The starting design is an antibody Fv modelled against quinol monooxygenase YgiN from Micrococcales. It sits on a mostly helical surface, which it grips with its heavy-chain loops.

Target: MATVMGIARFVFHAGAVDEFTRLSRQCVQIVEQEDTGTTRYEVYLNADRTEAIVIEEYVDAAAFFDHLAHVGPDLMAAISKTGTLTGEVLGSPSADLRERLANAPVSLFAPHLRAIT

Starting design: VH: QVQLVESGGGVVRPGRSLRLSCAASGFKFRFRSMNWVRQAPGKGLEWVAYIANHGSATYYRDSVKGRFTISRDDSKNTLYLQMNSLRTEDTAVYYCARVLFDPQRLFHWLRAMDVWGLGTTVTVSS VL: DIVMTQSPLSLSVTPGEPASISCRSSQSLLDSKGNNFLDWYLQKPGHSPQLLIYLASNRFSGVPDRFSGSGSGTEYTLKISRVEAEDVGVYYCMQDREFPLTFGQGTKLEIK

Predicted structure:
């Protein structure tokens, strides 16, 4: 099973960072309490608190989709209203992963080069 | 086996209260958003209330706002509808219904209802 | 609130013949991504409703392929290519574009 990583970038609507934080805390709780294959879930803010980066890592594509199912559409919709989202999924794509992501607001990037340390 | 079973219906006078329950089995209830939908005798379907998975959001039709409260207990796999200040126009069969999950459409905000209970009858009459 | 209007309100069909039911919304059910938030249900006599079609054209699991949905924006159609005796009941459209969720009045389908 190939790992899947996600990067999400948010540019907040004016004054939306507190609501984004509140909703993102619910996602963190889901990772801690419900997810079994999520190995990284980190939220970063820029200095002026106008943008966020979310870094995610999953043991495989199934774990990624399990996380999305645990979050559900209502929480995803609420987060998406806090700003403009761009996102990338990094990993070895399967036909199933490509098909499910075809209608998603994300770009898929396959492994190309890796340093082993 | 996926199943929803409503209970708590009955005959009451206007102004009284009832609490409906919906017992869920055969699926992970805590991840599913839920609805109550009603049907007055001889009439069509009418949506009543919605509760998101984990209880994070609720919505009501205007005619029941302030009188009805949808809630859930995920540890008991049970959905509730507390109905206060009942009126004759609330007379109906009440169904609980599960919101569809489509793994091919994870980024769509679906509200279709894929599993319905058998209903419980509420009659409000003087 | 989005008002859903069905036509006809009843229809009588010979077994093996096609049937068509229309649903019109008072405002567009189309989102910016091209999704049409319209679902179809069947309520058979004495039973709870059952989902047939979601997002205007997606057949729910286990629904026979003689059922198809089409339409966009404010006008939607459910078609049954060859009506069978088990298709008798009341058909409802429902919009799920926004709350409150709203149903059409229903279309009663009978067999001649």
């Amino acid at each position: 099973m190939a790992t899947v990583m996600g990067i999400a970038r948010f540019v907040f609507h004016a004054g939306a960072v507190d609501e984004f934080t509140r909703l993102s805390r619910q996602c963190v709780q889901i990772v801690e309490q419900e997810d079994t294959g999520t190995t990284r879930y980190e939220v970063y803010l820029n200095a002026d608190r106008t943008e966020a980066i979310v870094i995610e890592e999953y043991v495989d594509a199934a774990a990624f989709f399990d996380h999305l199912a645990h979050v559900g559409p209502d929480l995803m919709a609420a987060i998406s209203k806090t700003g403009t989202l761009t996102g990338e999924v990094l990993g070895s794509p399967s036909a199933d992963l490509r098909e499910r992501l075809a209608n998603a607001p994300v770009s898929l990037f396959a492994p190309h080069l890796r340093a082993i340390t | 086996q996926v199943q929803l079973v409503e209970s708590g219906g009955g005959v009451v006078r206007p102004g009284r209260s009832l609490r409906l329950s919906c017992a869920a089995s055969g699926f992970k209830f805590r991840f599913r958003s839920m609805n109550w939908v009603r049907q007055a005798p001889g009439k069509g379907l009418e949506w009543v209330a919605y509760i998101a998975n984990h209880g994070s959001a609720t919505y009501y039709r205007d005619s029941v706002k302030g009188r009805f409260t949808i809630s859930r207990d995920d540890s008991k796999n049970t959905l509730y509808l507390q109905m206060n200040s009942l009126r004759t126009e609330d007379t109906a069969v009440y169904y609980c219904a599960r919101v569809l999950f489509d793994p091919q459409r994870l980024f769509h905000w679906l509200r279709a209802m894929d599993v319905w209970g058998l209903g419980t009858t509420v009659t409000v009459s003087s | 609130d989005i008002v859903m209007t069905q036509s006809p309100l009843s229809l009588s069909v010979t077994p093996g013949e096609p049937a068509s039911i229309s649903c019109r919304s008072s405002q567009s059910l189309l989102d910016s991504k091209g999704n049409n938030f319209l679902d179809w249900y069947l309520q058979k006599p004495g039973h709870s409703p059952q989902l047939l079609i979601y997002l205007a054209s997606n057949r729910f699991s286990g629904v026979p392929d003689r059922f198809s949905g089409s339409g966009s924006g404010t006008e939607y159609t459910l078609k049954i290519s060859r009506v069978e005796a088990e298709d008798v009941g009341v058909y409802y459209c429902m919009q799920d574009r926004e709350f409150p969720l709203t149903f059409g009045q229903g279309t009663k389908l009978e067999i001649k």

Binder residues carry H: for heavy or L: for light, target residues have no prefix, and numbering is sequential along each chain. All structures and outcomes here are predictions, with no binding experiment behind them.

The target's Asp74 is surrounded by H:Tyr50, H:Ala52 and H:Arg111, while Glu34 forms a salt bridge with H:Arg30. CDR-H3 covers nonpolar residues including Phe65, Leu68 and Pro73. Each step alters the template, the best design so far, and is judged against it.

## Step 1: H:His54 and H:Ser56

Changing H:histidine 54 to tyrosine and H:serine 56 to valine improves predicted binding. In CDR-H2, histidine's hydrogen bond to the His70 backbone gives way to tyrosine packing against Gln26 and Ile30. Serine only grazes Gln26, whereas valine rests on Asp74 and Leu75. Covering more nonpolar surface probably helps, though neither change can be credited alone. Both enter the template.

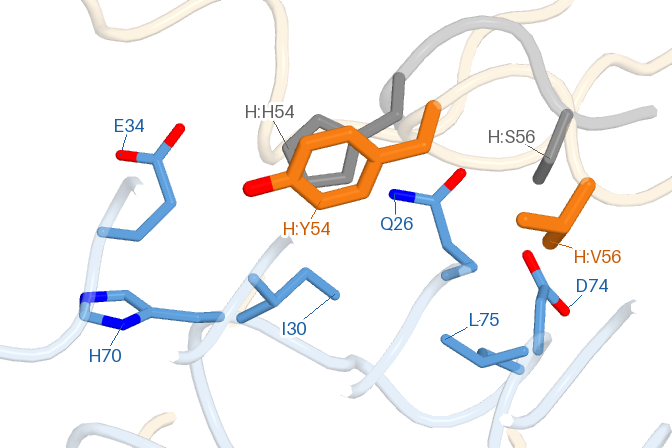
H:His54 to tyrosine and H:Ser56 to valine near Gln26, Ile30, Asp74 and Leu75, with old side chains gray, new ones orange and target residues blue. These views use one predicted model apiece and draw its polar contacts as dashes; the text follows the consensus of the predictions, so the two can differ.

## Step 2: H:Phe107

With H:phenylalanine 107 changed to isoleucine, computed binding goes down. The CDR-H3 ring lies among Leu68, Met76, Leu101, Asn103 and Ala104. Isoleucine finds no lasting contact, and neighbouring H:His108 loses Asn103. Being hydrophobic seems insufficient without the ring's reach and flat face.

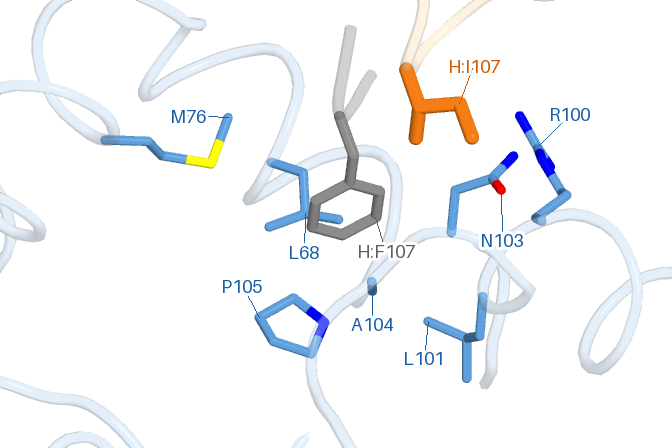
H:Phe107 to isoleucine, with Leu68, Met76, Leu101 and Ala104.

## Step 3: L:Lys33

Predicted binding is essentially unchanged on taking L:lysine 33 to asparagine. This CDR-L1 position goes from brushing Asn103 to packing against it, while H:His108 loses its contact with the same residue. The gain and loss may cancel, and the template keeps lysine.

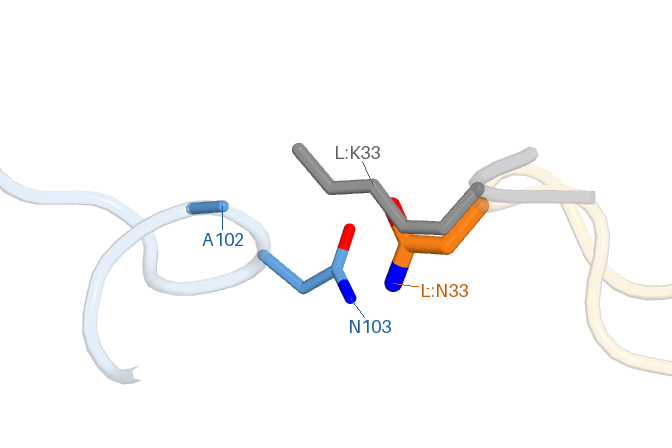
L:Lys33 to asparagine, beside Ala102 and Asn103.

## Step 4: H:Pro103 and H:Leu106

Changing H:proline 103 to phenylalanine and H:leucine 106 to tryptophan gives a design that ranks lower. Phenylalanine packs against Phe65 and Arg100, replacing proline's backbone hydrogen bond to Arg100. Tryptophan keeps leucine's contact with Leu68 but trades Phe65 and Ala69 for Ala104 and a hydrogen bond to the Arg100 backbone.

Elsewhere, H:Phe107 loses Leu68 and Leu101, and H:Tyr54 leaves Gln26 while bonding to the His70 backbone. The added bulk in CDR-H3 may displace a well-seated neighbour, although the two changes cannot be separated.

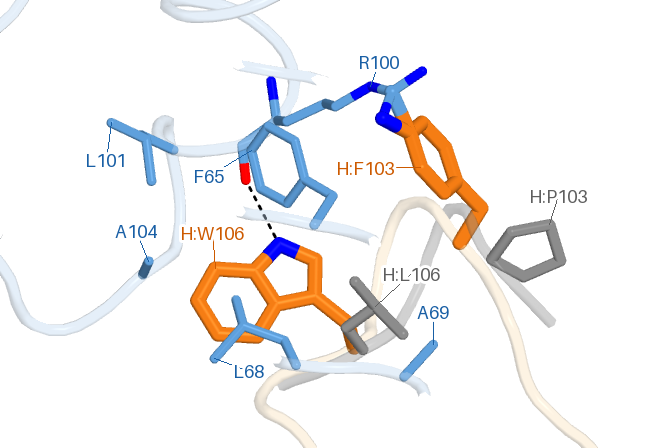
H:Pro103 to phenylalanine and H:Leu106 to tryptophan, with Phe65, Leu68, Arg100 and Ala104.

## Step 5: H:Val56

The predicted effect of H:valine 56 to lysine is strongly negative. Valine fits against Asp74 and Leu75, but the lysine variant cannot be placed reliably on the target, so its contacts offer no explanation. A long, charged side chain may be hard to accommodate here, even beside an acid.

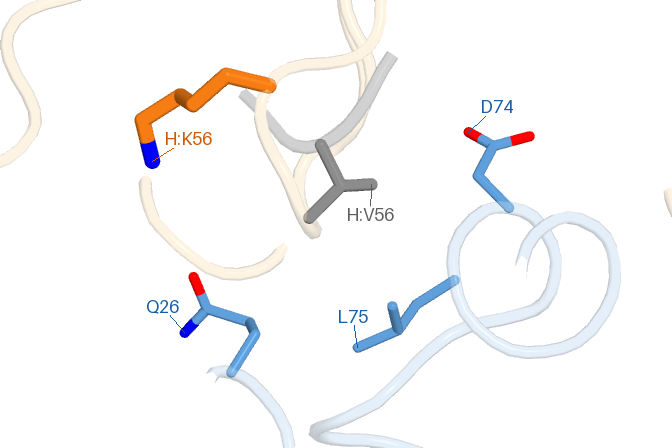
H:Val56 to lysine, overlaid on the template's pose near Gln26, Asp74 and Leu75.

## Step 6: H:Tyr54 and H:Pro103

Together, H:tyrosine 54 to alanine and H:proline 103 to aspartate reduce predicted binding. Alanine gives up the ring's packing on Gln26 and Ile30, scarcely reaching Gln26. Aspartate preserves the backbone hydrogen bond to Arg100. The missing ring is the visible loss, but a cost from the new charge or a looser CDR-H3 remains possible.

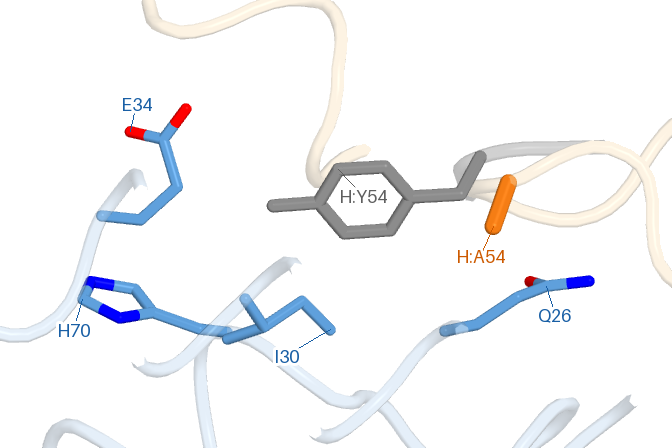
H:Tyr54 to alanine, with Gln26 and Ile30.

## Step 7: H:Trp109

Computed binding goes up on changing H:tryptophan 109 to leucine. Although this CDR-H3 tryptophan lies against Pro73 and Ala77 in the starting design, in the template it only skims Asp74. Leucine settles onto Pro73 and Ala77, suggesting that a smaller nonpolar group suits this stretch of helix. The change is carried forward.

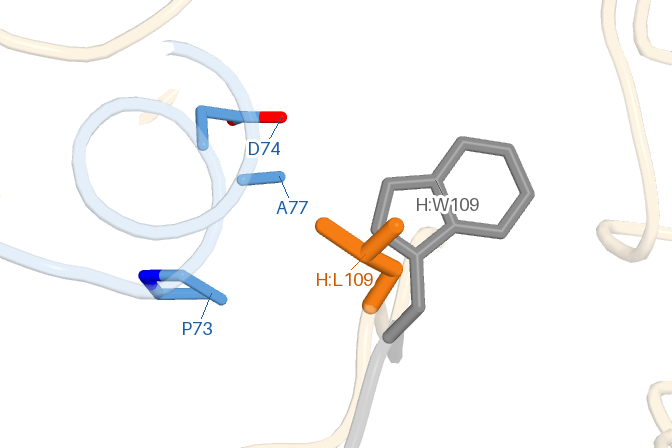
H:Trp109 to leucine, with Pro73, Asp74 and Ala77.

## Step 8: H:Tyr59

The variant taking H:tyrosine 59 to arginine is inferior by the score. In CDR-H2, tyrosine makes only glancing contact with Lys81, and arginine brings a positive charge close to that lysine. Repulsion plausibly outweighs the contact H:Leu109 gains with Asp74.

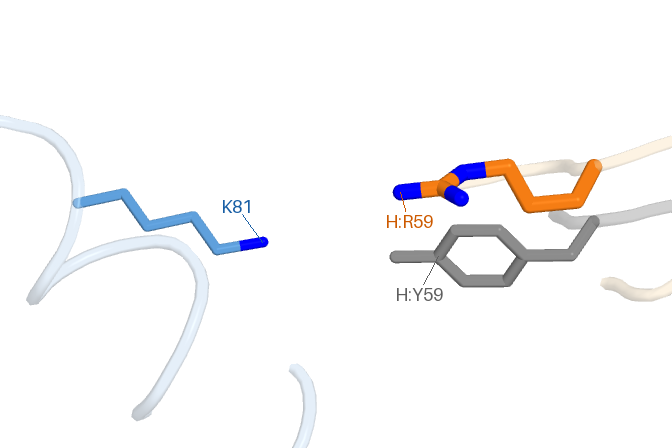
H:Tyr59 to arginine, beside Lys81.

## Step 9: H:Arg30 and H:Asn53

Changing H:arginine 30 to lysine and H:asparagine 53 to aspartate has a negative predicted effect. Lysine retains both the packing and the salt bridge with Glu34. In CDR-H2, aspartate loses asparagine's hydrogen bond to the Val71 backbone and puts negative charge near Asp74. That makes aspartate the likelier cause, though it is not tested alone.

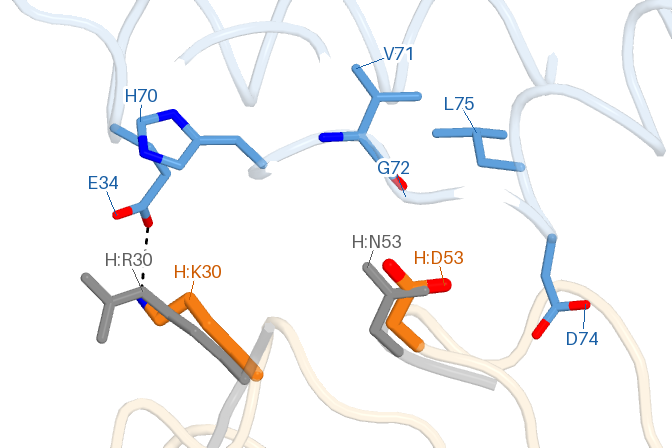
H:Arg30 to lysine and H:Asn53 to aspartate, with Glu34, Val71 and Asp74.

## Step 10: H:Arg30

The change of H:arginine 30 to tyrosine ranks lower. This CDR-H1 position still packs against Glu34, but a hydrogen bond replaces the salt bridge. A neutral hydroxyl appears to be a poorer partner for this carboxylate than a positive charge.

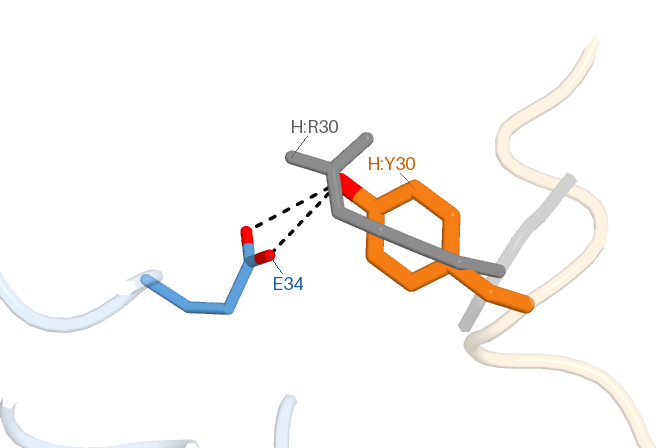
H:Arg30 to tyrosine, beside Glu34.

## Step 11: H:Leu109

Predicted binding is reduced by changing H:leucine 109 to isoleucine. Packing on Pro73 and Ala77 fades to light contact with them and Asp74, although L:Lys33 gains a hydrogen bond to the Asn103 backbone. These side chains are isomers, so shape probably matters: isoleucine branches nearer the backbone and puts less bulk at its tip.

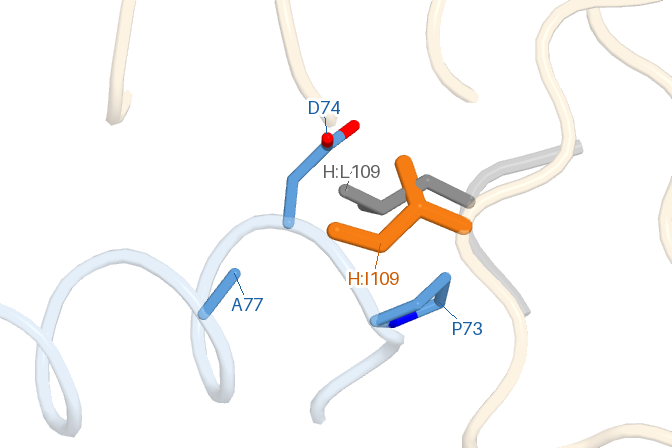
H:Leu109 to isoleucine, with Pro73, Asp74 and Ala77.

## Step 12: H:Phe107

Taking H:phenylalanine 107 to aspartate sends computed binding down. The ring's contacts with Leu68, Met76 and Ala104 vanish with nothing stable in their place, and H:Leu106 loses Phe65 and Ala69. A short, charged group is a poor match for this nonpolar patch. As with isoleucine, a neighbour also suffers, suggesting that the ring helps seat the loop.

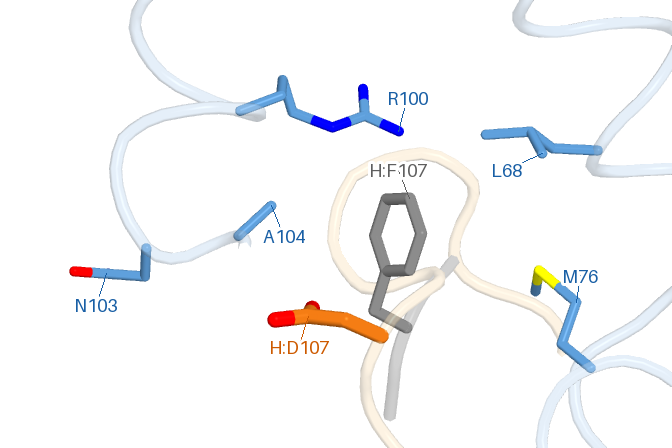
H:Phe107 to aspartate, with Leu68, Met76 and Ala104.

## Step 13: H:Tyr54

Changing H:tyrosine 54 to proline is inferior by the score. Packing on Gln26 and Ile30 dwindles to faint contact with Gln26 and Val71. H:Asn53 also loses its hydrogen bond to the Val71 backbone, while L:Lys33 gains one to the Asn103 backbone. Besides removing the ring, proline may bend CDR-H2 unfavourably.

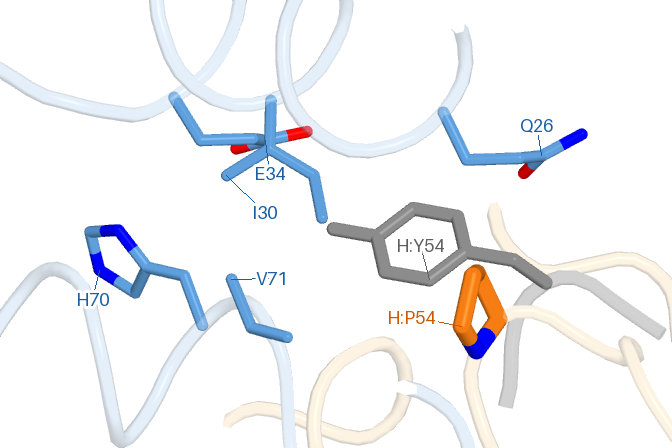
H:Tyr54 to proline, with Gln26, Ile30 and Val71.

## Step 14: H:Arg111

For H:arginine 111 to asparagine, the predicted effect is negative. The salt bridge from CDR-H3 to Asp74 disappears, and the shorter, neutral asparagine has no consistent partner on the target. H:Leu109 picks up contact with Asp74, apparently too little to compensate.

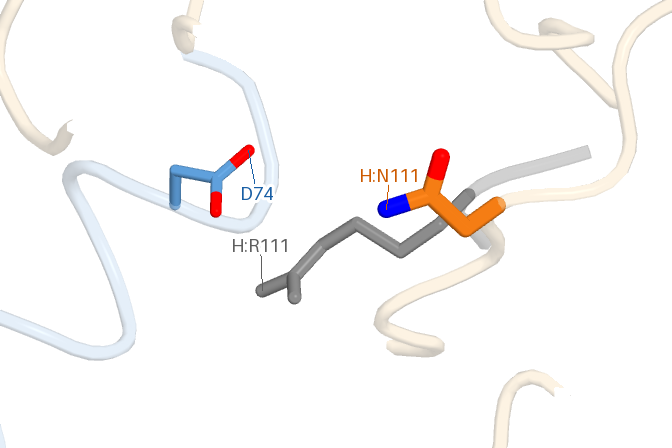
H:Arg111 to asparagine, beside Asp74.

## Step 15: H:Arg111

A change from H:arginine 111 to tyrosine reduces predicted binding. Tyrosine hardly meets Asp74, and H:Leu109 again gains contact there. Since both a small and a large neutral residue fall short, arginine's salt bridge is probably what counts.

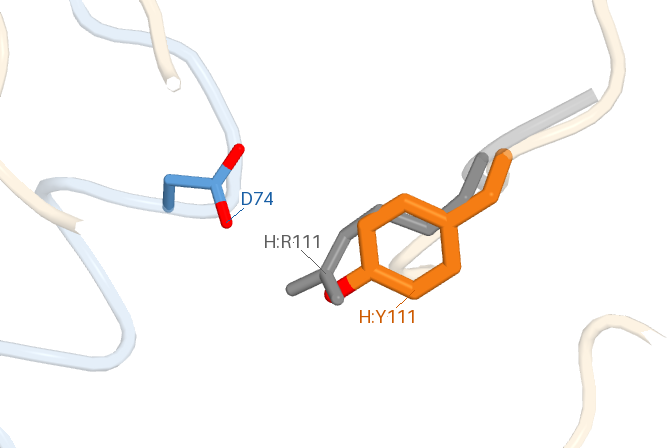
H:Arg111 to tyrosine, beside Asp74.

## Step 16: H:Ala52

With H:alanine 52 changed to arginine, the design ranks far lower. The CDR-H2 alanine sits directly against Asp74, whereas the variant has no trustworthy bound arrangement from which to read contacts. A reasonable inference is that arginine lacks room, however attractive the charge pairing looks.

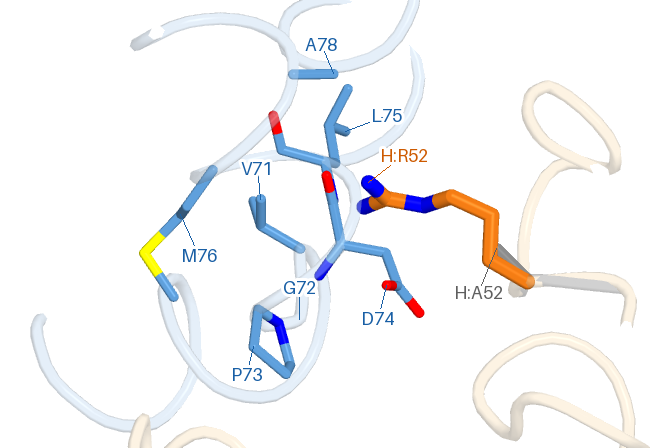
H:Ala52 to arginine, overlaid on the template's pose near Val71, Pro73, Asp74 and Leu75.

## Step 17: H:Leu106

Changing H:leucine 106 to proline is superior by the score. Proline keeps Leu68 and exchanges Phe65 and Ala69 for Arg100. Along CDR-H3, H:Phe101 gains contact with Pro73 and H:Leu109 with Asp74. Proline restricts the backbone, which here may favour a loop shape that fits the target more closely. It joins the template.

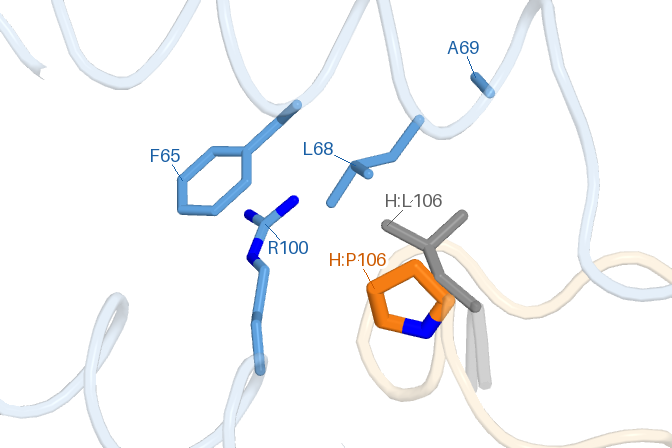
H:Leu106 to proline, with Phe65, Leu68, Ala69 and Arg100.

## The resulting design

The best design overall combines H:Tyr54, H:Val56, H:Pro106 and H:Leu109. It ranks far higher than the start, and its interface is predicted with confidence.

Final design: VH: QVQLVESGGGVVRPGRSLRLSCAASGFKFRFRSMNWVRQAPGKGLEWVAYIANYGVATYYRDSVKGRFTISRDDSKNTLYLQMNSLRTEDTAVYYCARVLFDPQRPFHLLRAMDVWGLGTTVTVSS VL: DIVMTQSPLSLSVTPGEPASISCRSSQSLLDSKGNNFLDWYLQKPGHSPQLLIYLASNRFSGVPDRFSGSGSGTEYTLKISRVEAEDVGVYYCMQDREFPLTFGQGTKLEIK

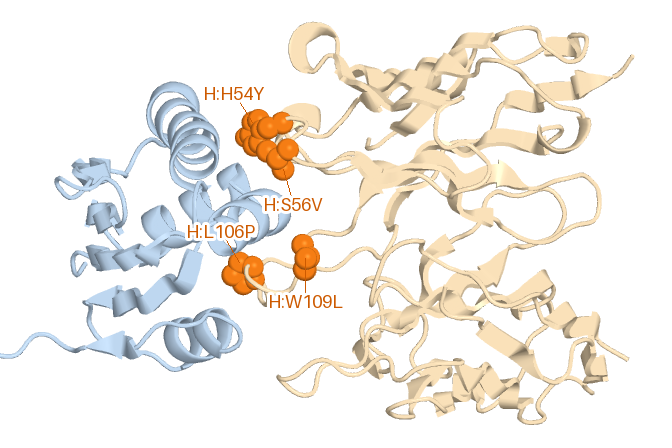
The whole final complex, with the target pale blue, the binder pale orange and side chains that differ from the start as orange spheres.

The predictions favour a binder that meets the target's acids with well-placed positive charges: H:Arg30 at Glu34 and H:Arg111 at Asp74. Around Asp74 they favour compact residues, H:Ala52 and H:Val56, and probably a neutral hydrogen-bonding group such as H:Asn53.

The nonpolar contacts appear to depend on shape. Aromatic rings are preferred at H:Phe107, against Leu68, Met76 and Ala104, and at H:Tyr54, against Gln26 and Ile30. H:Leu109 suits Pro73 and Ala77 better than tryptophan or isoleucine, and proline is favoured at H:106 but not at H:54.

Above all, the predictions argue against long, positive side chains at H:52 and H:56. They also discourage removing those rings or salt bridges, placing like charge beside Lys81 or probably Asp74, and adding bulky aromatics at H:103 and H:106 together.